The target is a PepSY domain-containing protein from the archaeal group Candidatus Lokiarchaeota, and the sequence used here may be just one domain of it.

Target sequence: MNESLNSLFSRWNELNAQIAQDLGSFDFESIKKIRKEQKQIENSIYDEVLLKAPQDIKQILPEECGEMEMGYEMSKNKFYFVMEAPDQDEEGPMILDAITIDSSGNVELIKDFEPPE

Starting binder, a nanobody (VHH): EVQLQASGGGLVQAGGSLRLSCAASGRTFSVGNMAWFRQAPGKEREFVTAIFVLRGITSYTDSVKGRFTISRDNAKNTVYLEMNSLKPEDTAVYYCATTVSLDALTLVLEKYINYWGQGTQVTVSS

Predicted starting complex, target first:
Amino acid sequence: MNESLNSLFSRWNELNAQIAQDLGSFDFESIKKIRKEQKQIENSIYDEVLLKAPQDIKQILPEECGEMEMGYEMSKNKFYFVMEAPDQDEEGPMILDAITIDSSGNVELIKDFEPPE
Amino acid sequence: EVQLQASGGGLVQAGGSLRLSCAASGRTFSVGNMAWFRQAPGKEREFVTAIFVLRGITSYTDSVKGRFTISRDNAKNTVYLEMNSLKPEDTAVYYCATTVSLDALTLVLEKYINYWGQGTQVTVSS
């Protein structure tokens, strides 16, 4: 891959604006095309996560990001992959963890993740 | 199991404003994606707006763009719908809703909604 993480984050986020519009007009053919490009970007970012994660984090990561919910925090230039925390009760709120990668490639695990405001 | 409680409806004159609230509790609400639908008398329930919290986008049906704003208070697990410049055609029962679908973007489609609030009546008089 030859694109910087900054470029991938920015492109991923740009595509969200079109998705927001297409959802309001129910243009699911357009959304399908946009999501195809976004998934390629998501996979590229996740490859960097797998490459750069500390060993203890890498050991718990799935091989593919496929079903994780994802986000981008522009002010910190961080991309988020959200997953269910292990070994939690089935009662009460679902506990989530997040794997983050910043534009410099620093990978972190955030336990008990709450979405940014 | 998710529970949604919508409130804030009422009677207002055309041109007026209302703020609806939807408080959520239960298993799947920690990410906070939420939609508002509405149903006018004799009509099918229709999508109004949605917030996709982690993705960081909001979506609005064309008839409400620029007049309605959806927002979320993460600390209270509450989503708001701020309705301005209200018109008589906005008269409806408003429902908050969410889905457990892995493709959260389907939240705009009634058939993929898993959890509905009880609805709150909004009446806009001319």

The site on the target has several parts. Helices and a nearby loop present hydrophobic I19, L23, F26 and F28, alongside W12 and polar N16, R35, Q38 and E42. Strands contribute M70, Y80 and V82, while loops add acidic residues such as E69, D89, E90 and E117.

Numbering runs sequentially along each chain, without an antibody scheme. Every structure and outcome here is a computer prediction, based on how a model rates the interface, and none is measured. Each step makes swaps in the baseline, the best design so far. From here on, residues are the binder's unless marked as the target's.

## Step 1: Across the three loops

What do V31→R, R55→S, S59→M and L102→Y do together? In CDR2, R55 hydrogen-bonds to target N16 and Q38, and S59 to the backbone of target A20 and G24. V31 (CDR1) grazes target E69, and L102 (CDR3) rests on target E67.

Result: The variant is predicted to bind far worse. It cannot be placed reliably on the target, so the cause stays open.

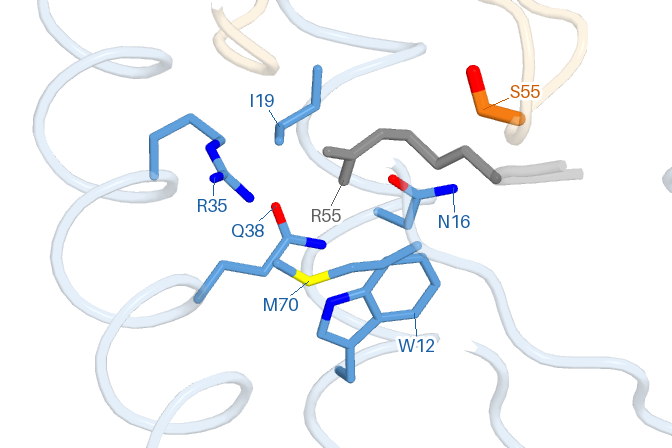
R55→S, with the old side chain gray, the new one orange and target residues, including N16 and Q38, blue. The close-ups each come from a single predicted structure, whose polar contacts are dashed; a bond that most other predictions lack is treated as absent in the text.

## Step 2: An aromatic at 55

How does R55→F fare with G26→H? R55 makes hydrogen bonds and lies against target W12, while G26 (CDR1) skims target G92 and P93.

Result: The modelled interface deteriorates sharply, again with no dependable placement. Phenylalanine's inability to make arginine's hydrogen bonds may contribute.

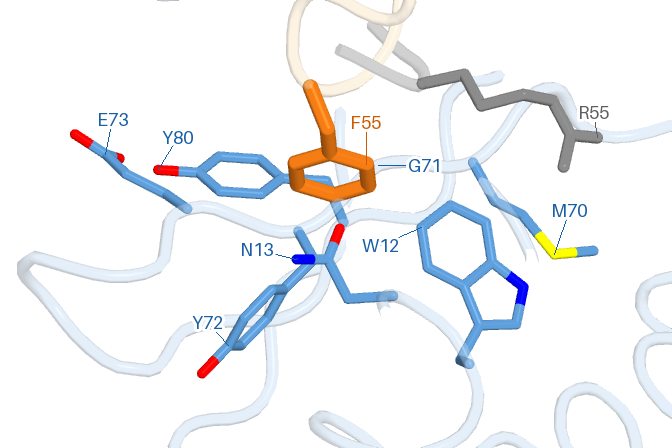
R55→F, overlaid on the earlier design's pose, near target W12, M70 and Y72.

## Step 3: Two positive charges

What follows from G56→R and L102→K? G56 (CDR2) has no lasting contact, and L102 leans on target E67.

Result: The pair is predicted to strengthen binding and is carried forward. R56 lightly touches target E73 and E117, and K102 grazes target E67. Positive charge plausibly suits these acidic surroundings, though neither forms a salt bridge.

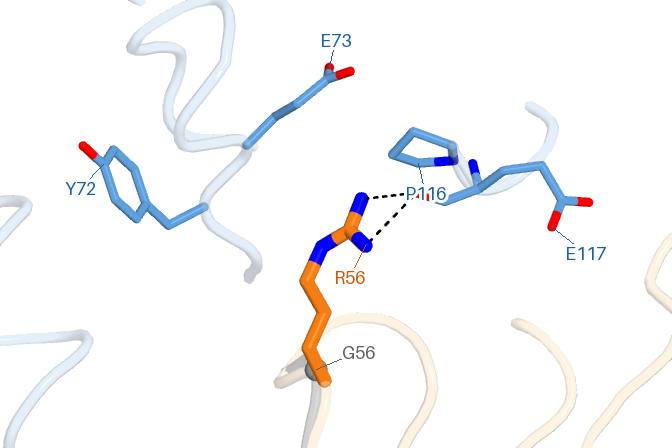
G56→R beside target Y72, E73, P116 and E117.

## Step 4: Neighboring arginines

What if R55→Q joins R56→K? R55 bonds to target N16 and Q38, while R56 sits loosely by target E73.

Result: This is computed to be strongly unfavorable. Q55 still meets target N16 but misses target Q38, K56 has no steady partner, and S59 loses both hydrogen bonds. The shorter side chains may lack the necessary reach.

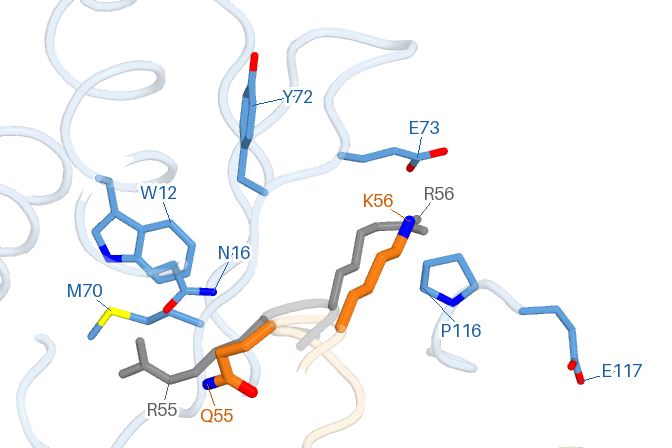
R55→Q and R56→K with target W12, N16, E73 and E117.

## Step 5: Positions 27 and 102

How do R27→L and K102→Y play out? R27 (CDR1) hydrogen-bonds to target Q88 and the backbone of target D89, E90 and G92. K102 brushes target E67.

Result: Predicted binding weakens greatly. L27 loses hold of the loop, and Y102 only grazes target E69. Removing two positive charges near acidic loops may be responsible.

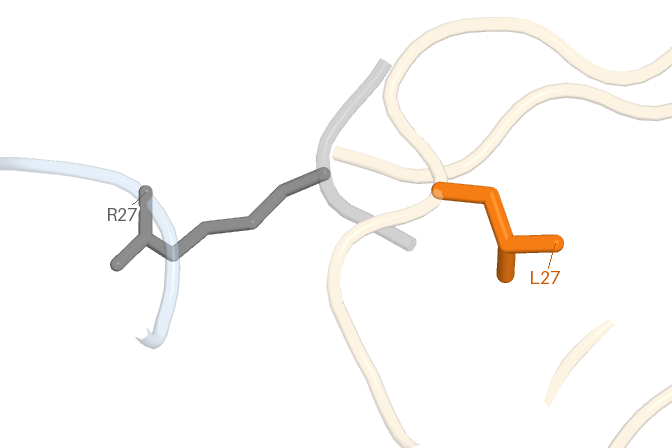
R27→L, with the old binder overlaid on the new pose and no target residue close enough to draw.

## Step 6: CDR1 and CDR3

What comes of S30→T, N33→G, L105→M and L109→Y? In CDR1, S30 skims target E69 and N33 hydrogen-bonds to it. In CDR3, L105 lies against target I19, L23 and R35, and L109 against target F28.

Result: The modelled interface deteriorates. T30 touches only lightly and Y109 keeps target F28, but G33 loses the bond and M105 retains only target I19. Either loss could matter.

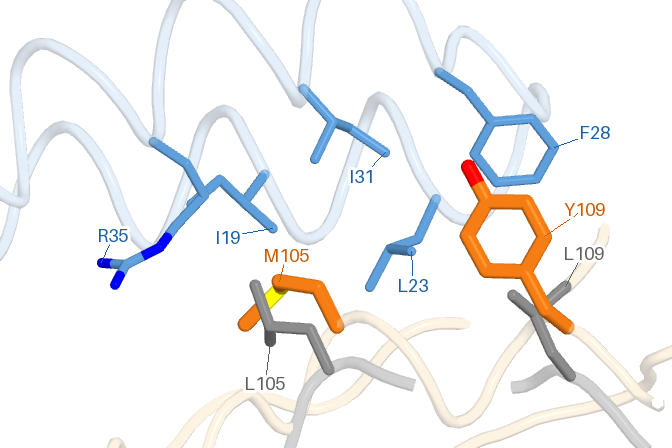
L105→M and L109→Y near target I19, L23 and F28.

## Step 7: Positions 26 and 57

What do G26→N and I57→M change? G26 skims target G92 and P93, and I57 (CDR2) rests on target N16 and A20.

Result: Predicted binding is about the same, so the baseline stays. M57 adds target I19, while N26 has no lasting contact. This helix face seems to accept another hydrophobic shape.

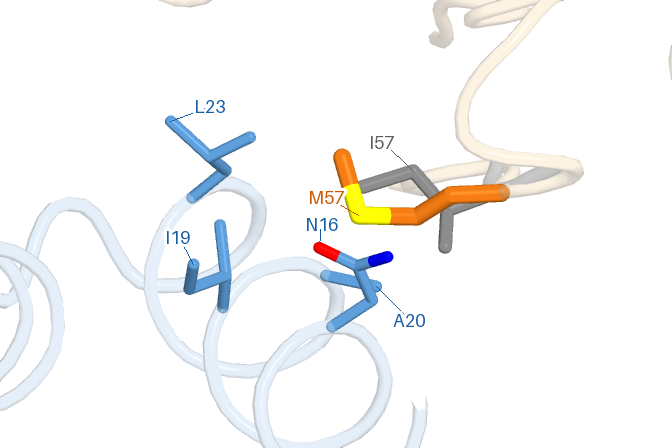
I57→M against target N16, I19, A20 and L23.

## Step 8: Positions 54 and 57

How does L54→N fare with I57→L? L54 (CDR2) nestles against target E69, M70, V82 and F113, and I57 against target N16 and A20.

Result: The design is predicted to bind much worse. N54 makes a backbone hydrogen bond with target M70 but leaves target V82 and F113. Since L57 keeps its contacts and adds target I19, the likelier cause is a polar amide on a largely hydrophobic patch.

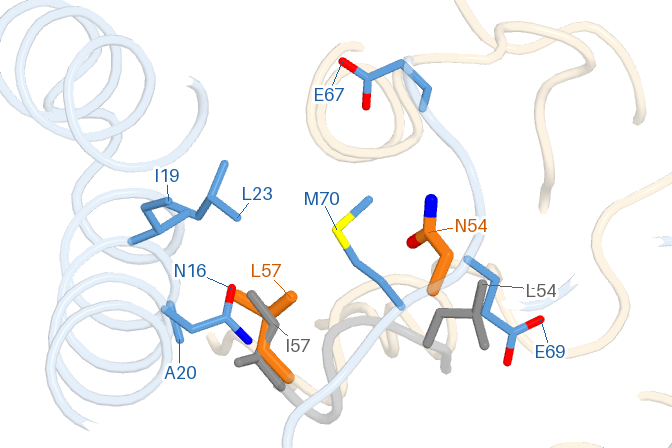
L54→N and I57→L near target N16, I19, E69 and M70, with the old binder overlaid on the new pose.

## Step 9: Branched side chains

What happens with V31→T and L54→I? V31 now contacts target V82, F113 and P115, and its backbone bonds to target E69. L54 sits on target E69, M70, V82 and F113.

Result: The modelled interface improves, giving a new baseline. T31 touches only lightly. I54 gives up target F113 but gains target Y80 and P115, and its backbone bonds to that tyrosine. Isoleucine's branching may fit the strands better, although neither swap is tested alone.

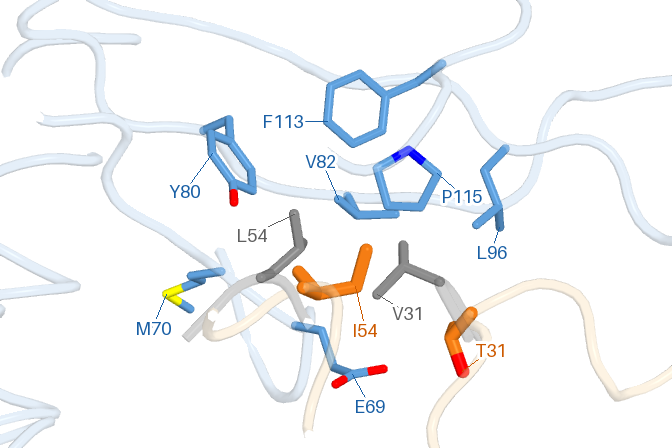
L54→I and V31→T among target E69, M70, Y80, V82 and P115.

## Step 10: Opposite charges

What is the effect of S30→R and L105→E? S30 now rests on target M94, and L105 on target I19, L23 and R35.

Result: The pair is computed to be roughly neutral and is not kept. R30 forms salt bridges with target D112 and E114, E105 shifts to target F28, and A104 meets target L23. Gains and losses may cancel.

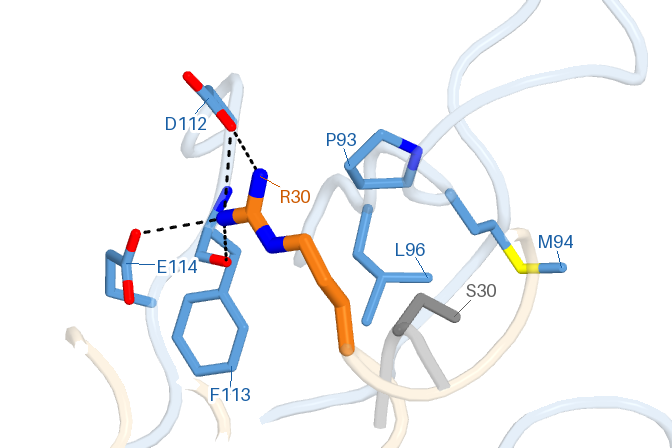
S30→R near target M94, D112 and E114.

## Step 11: Lysine at 55

How does R55→K do alongside N33→S? R55 hydrogen-bonds to target N16 and Q38, and N33 to target E69.

Result: The swaps are predicted to weaken binding severely. K55 lies on target W12 and keeps a backbone bond to target N16, but the side-chain bonds at both positions vanish. Positive charge alone may be insufficient at 55.

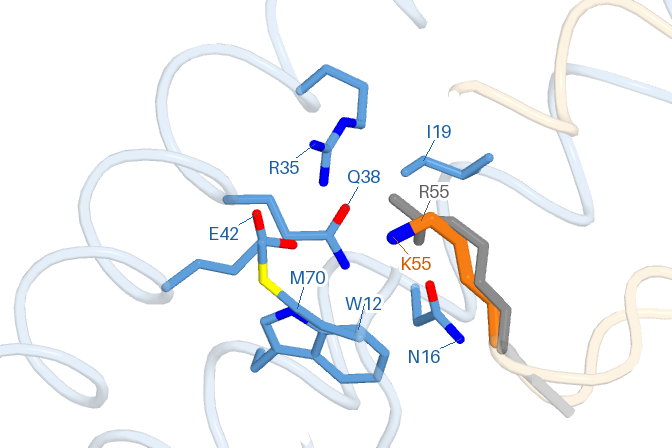
R55→K with target W12, N16, Q38 and E42.

## Step 12: Trading rings

What do F52→L and L109→F bring? F52 (CDR2) covers target L23, and L109 meets target F28.

Result: The modelled interface holds level, and the baseline stands. L52 only grazes target L23, while F109 keeps target F28. Both positions appear to allow some change in hydrophobic size.

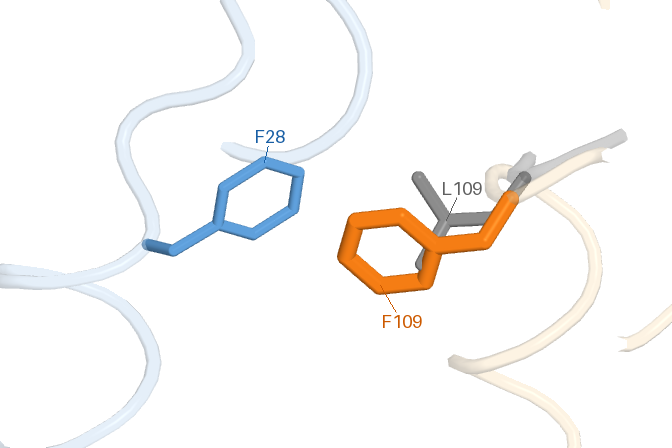
L109→F beside target F28.

## Step 13: Four polar swaps

What follows from R27→Q, N33→T, L105→D and L109→T? R27 bonds to the loop around target E90 and N33 to target E69, while the leucines cover target I19, L23 and F28.

Result: This set is computed to be highly unfavorable. Q27 and T109 make only glancing contact, T33 loses its bond, and D105 moves to target I31. The losses probably accumulate.

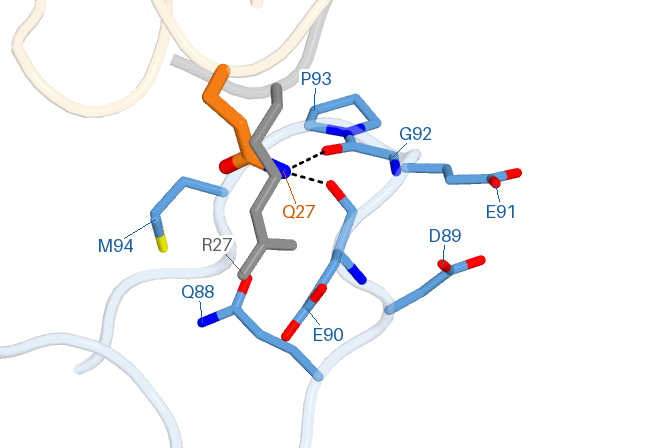
R27→Q along the target loop from Q88 to M94.

## Step 14: Smaller residues in CDR2

How do I54→V and R55→T turn out? I54 sits on the patch around target M70, Y80 and P115, and R55 bonds to target N16 and Q38.

Result: The variant is predicted to bind far worse. V54 stops packing against target Y80 and P115, and T55 keeps only a backbone bond to target N16. Both side chains may be too short.

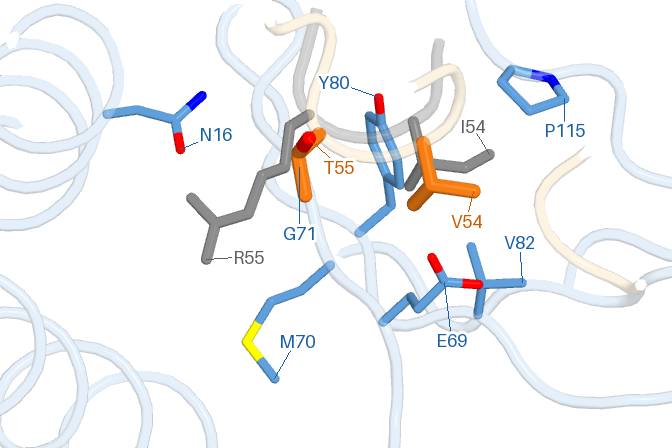
I54→V and R55→T near target N16, M70, Y80 and P115.

## Step 15: Positions 27 and 105

What if R27→G accompanies L105→F? R27 bonds to the backbone of target D89, E90 and G92, and L105 contacts target I19, L23 and R35.

Result: Predicted binding hardly moves, and neither swap is kept. G27 loses those bonds, while F105 keeps the leucine's partners and adds target I31. Extra packing may offset the loss, or R27 may matter less than its contacts suggest.

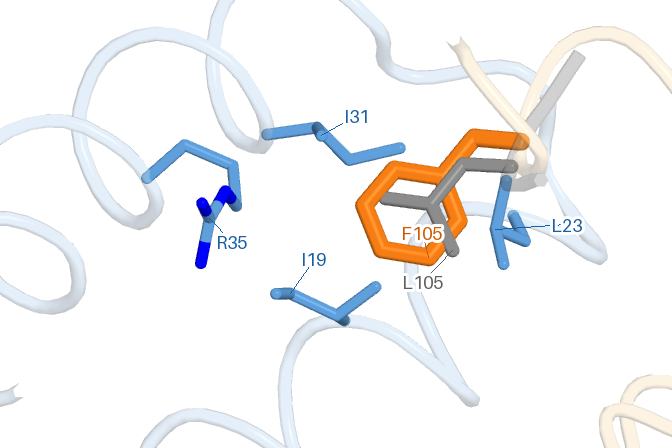
L105→F against target I19, L23, I31 and R35.

## Step 16: Positions 30 and 52

What do S30→K and F52→H yield? S30 touches target M94, and F52 lies on target L23.

Result: The computed effect is negligible, so the baseline remains. K30 forms a salt bridge with target D112, perhaps balancing the fainter contact between H52 and target L23.

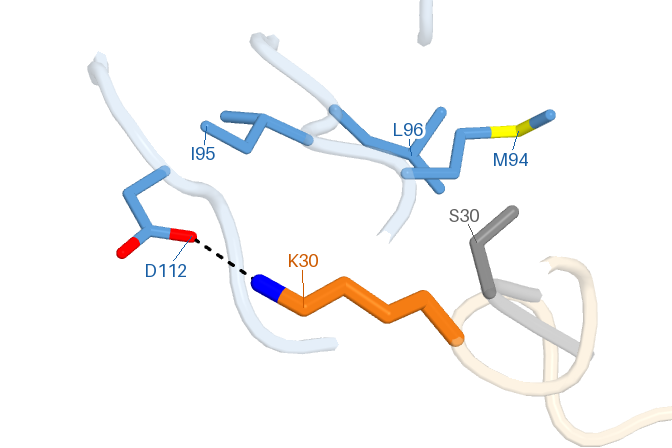
S30→K near target M94, L96 and D112.

## Step 17: Positions 55 and 108

How does R55→N fare with V108→I? R55 bonds to target N16 and Q38, and V108 (CDR3) sits among target L23, F26 and F28.

Result: The modelled interface deteriorates. I108 keeps the same partners, whereas N55 retains only the backbone bond to target N16, making it the likelier cause.

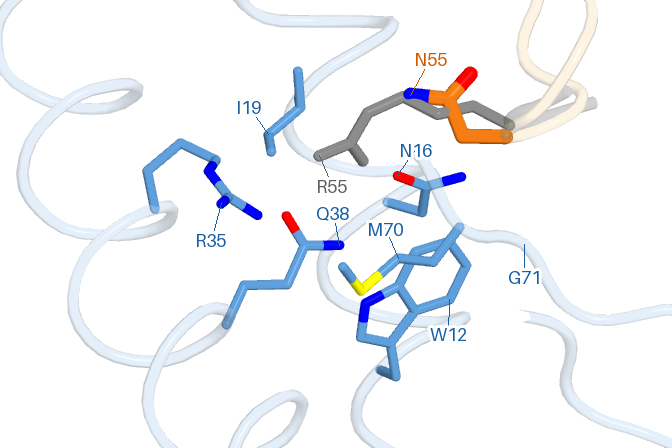
R55→N with target W12, N16 and Q38.

## Step 18: A combination across the loops

What happens with S30→R, V53→P, A104→L and L105→E? S30 touches target M94, and V53 (CDR2) meets target P115. A104 (CDR3) grazes target E69, while L105 covers target I19, L23 and R35.

Result: The combination is predicted to strengthen binding and becomes the baseline. R30 and P53 keep their predecessors' partners, L104 takes over target I19 and L23, and E105 moves to target F28. Because S30→R and L105→E are neutral together in step 10, the gain seems to require V53→P, A104→L or both. Leucine may cover the hydrophobic surface that 105 vacates, and proline may stiffen CDR2.

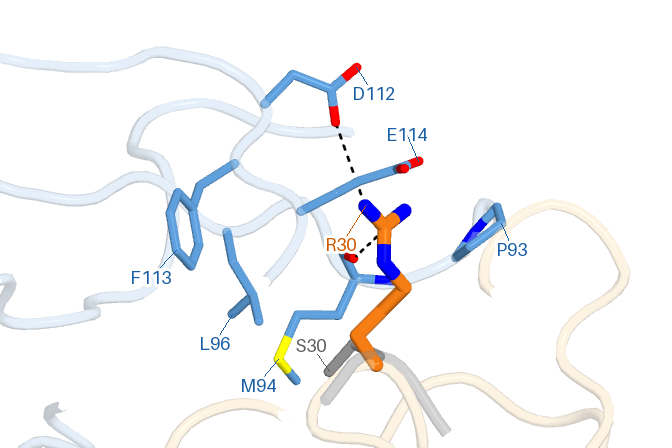
S30→R with target P93, M94, D112 and E114.

## What this target wants

The overall best design carries the swaps from steps 3, 9 and 18, and is predicted to bind far better than the start, with a confidently modelled interface.

Final sequence: EVQLQASGGGLVQAGGSLRLSCAASGRTFRTGNMAWFRQAPGKEREFVTAIFPIRRITSYTDSVKGRFTISRDNAKNTVYLEMNSLKPEDTAVYYCATTVSKDLETLVLEKYINYWGQGTQVTVSS

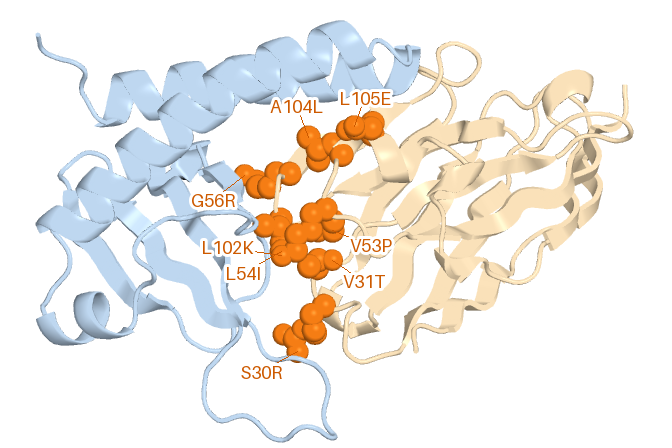
The final complex, with the target pale blue, the binder pale orange and side chains that differ from the start as orange spheres.

The predictions most consistently favor arginine at 55. In the final model it lies on target W12, hydrogen-bonds to target N16 and Q38, and forms a salt bridge with target E42. Every variant replacing it fares worse, even with lysine, though each also carries other swaps. Next door, the favored design has isoleucine at 54, a branched hydrophobic residue against target M70 and V82.

The predictions also favor hydrophobic cover for target I19, L23, F26 and F28, supplied by L104, V108 and L109 along with F52 and framework F47. Positive residues at 56 and 102 are favorable as a pair, whereas variants adding salt bridges from 30 bring no net gain. R27 and S59 hydrogen-bond to the target's backbone, although R27 can be spared when L105→F comes with its loss.

The changes to avoid, by these predictions, are replacing R55, making 54 smaller or polar, and removing CDR1 hydrogen bonds and CDR3 hydrophobic contacts at the same time.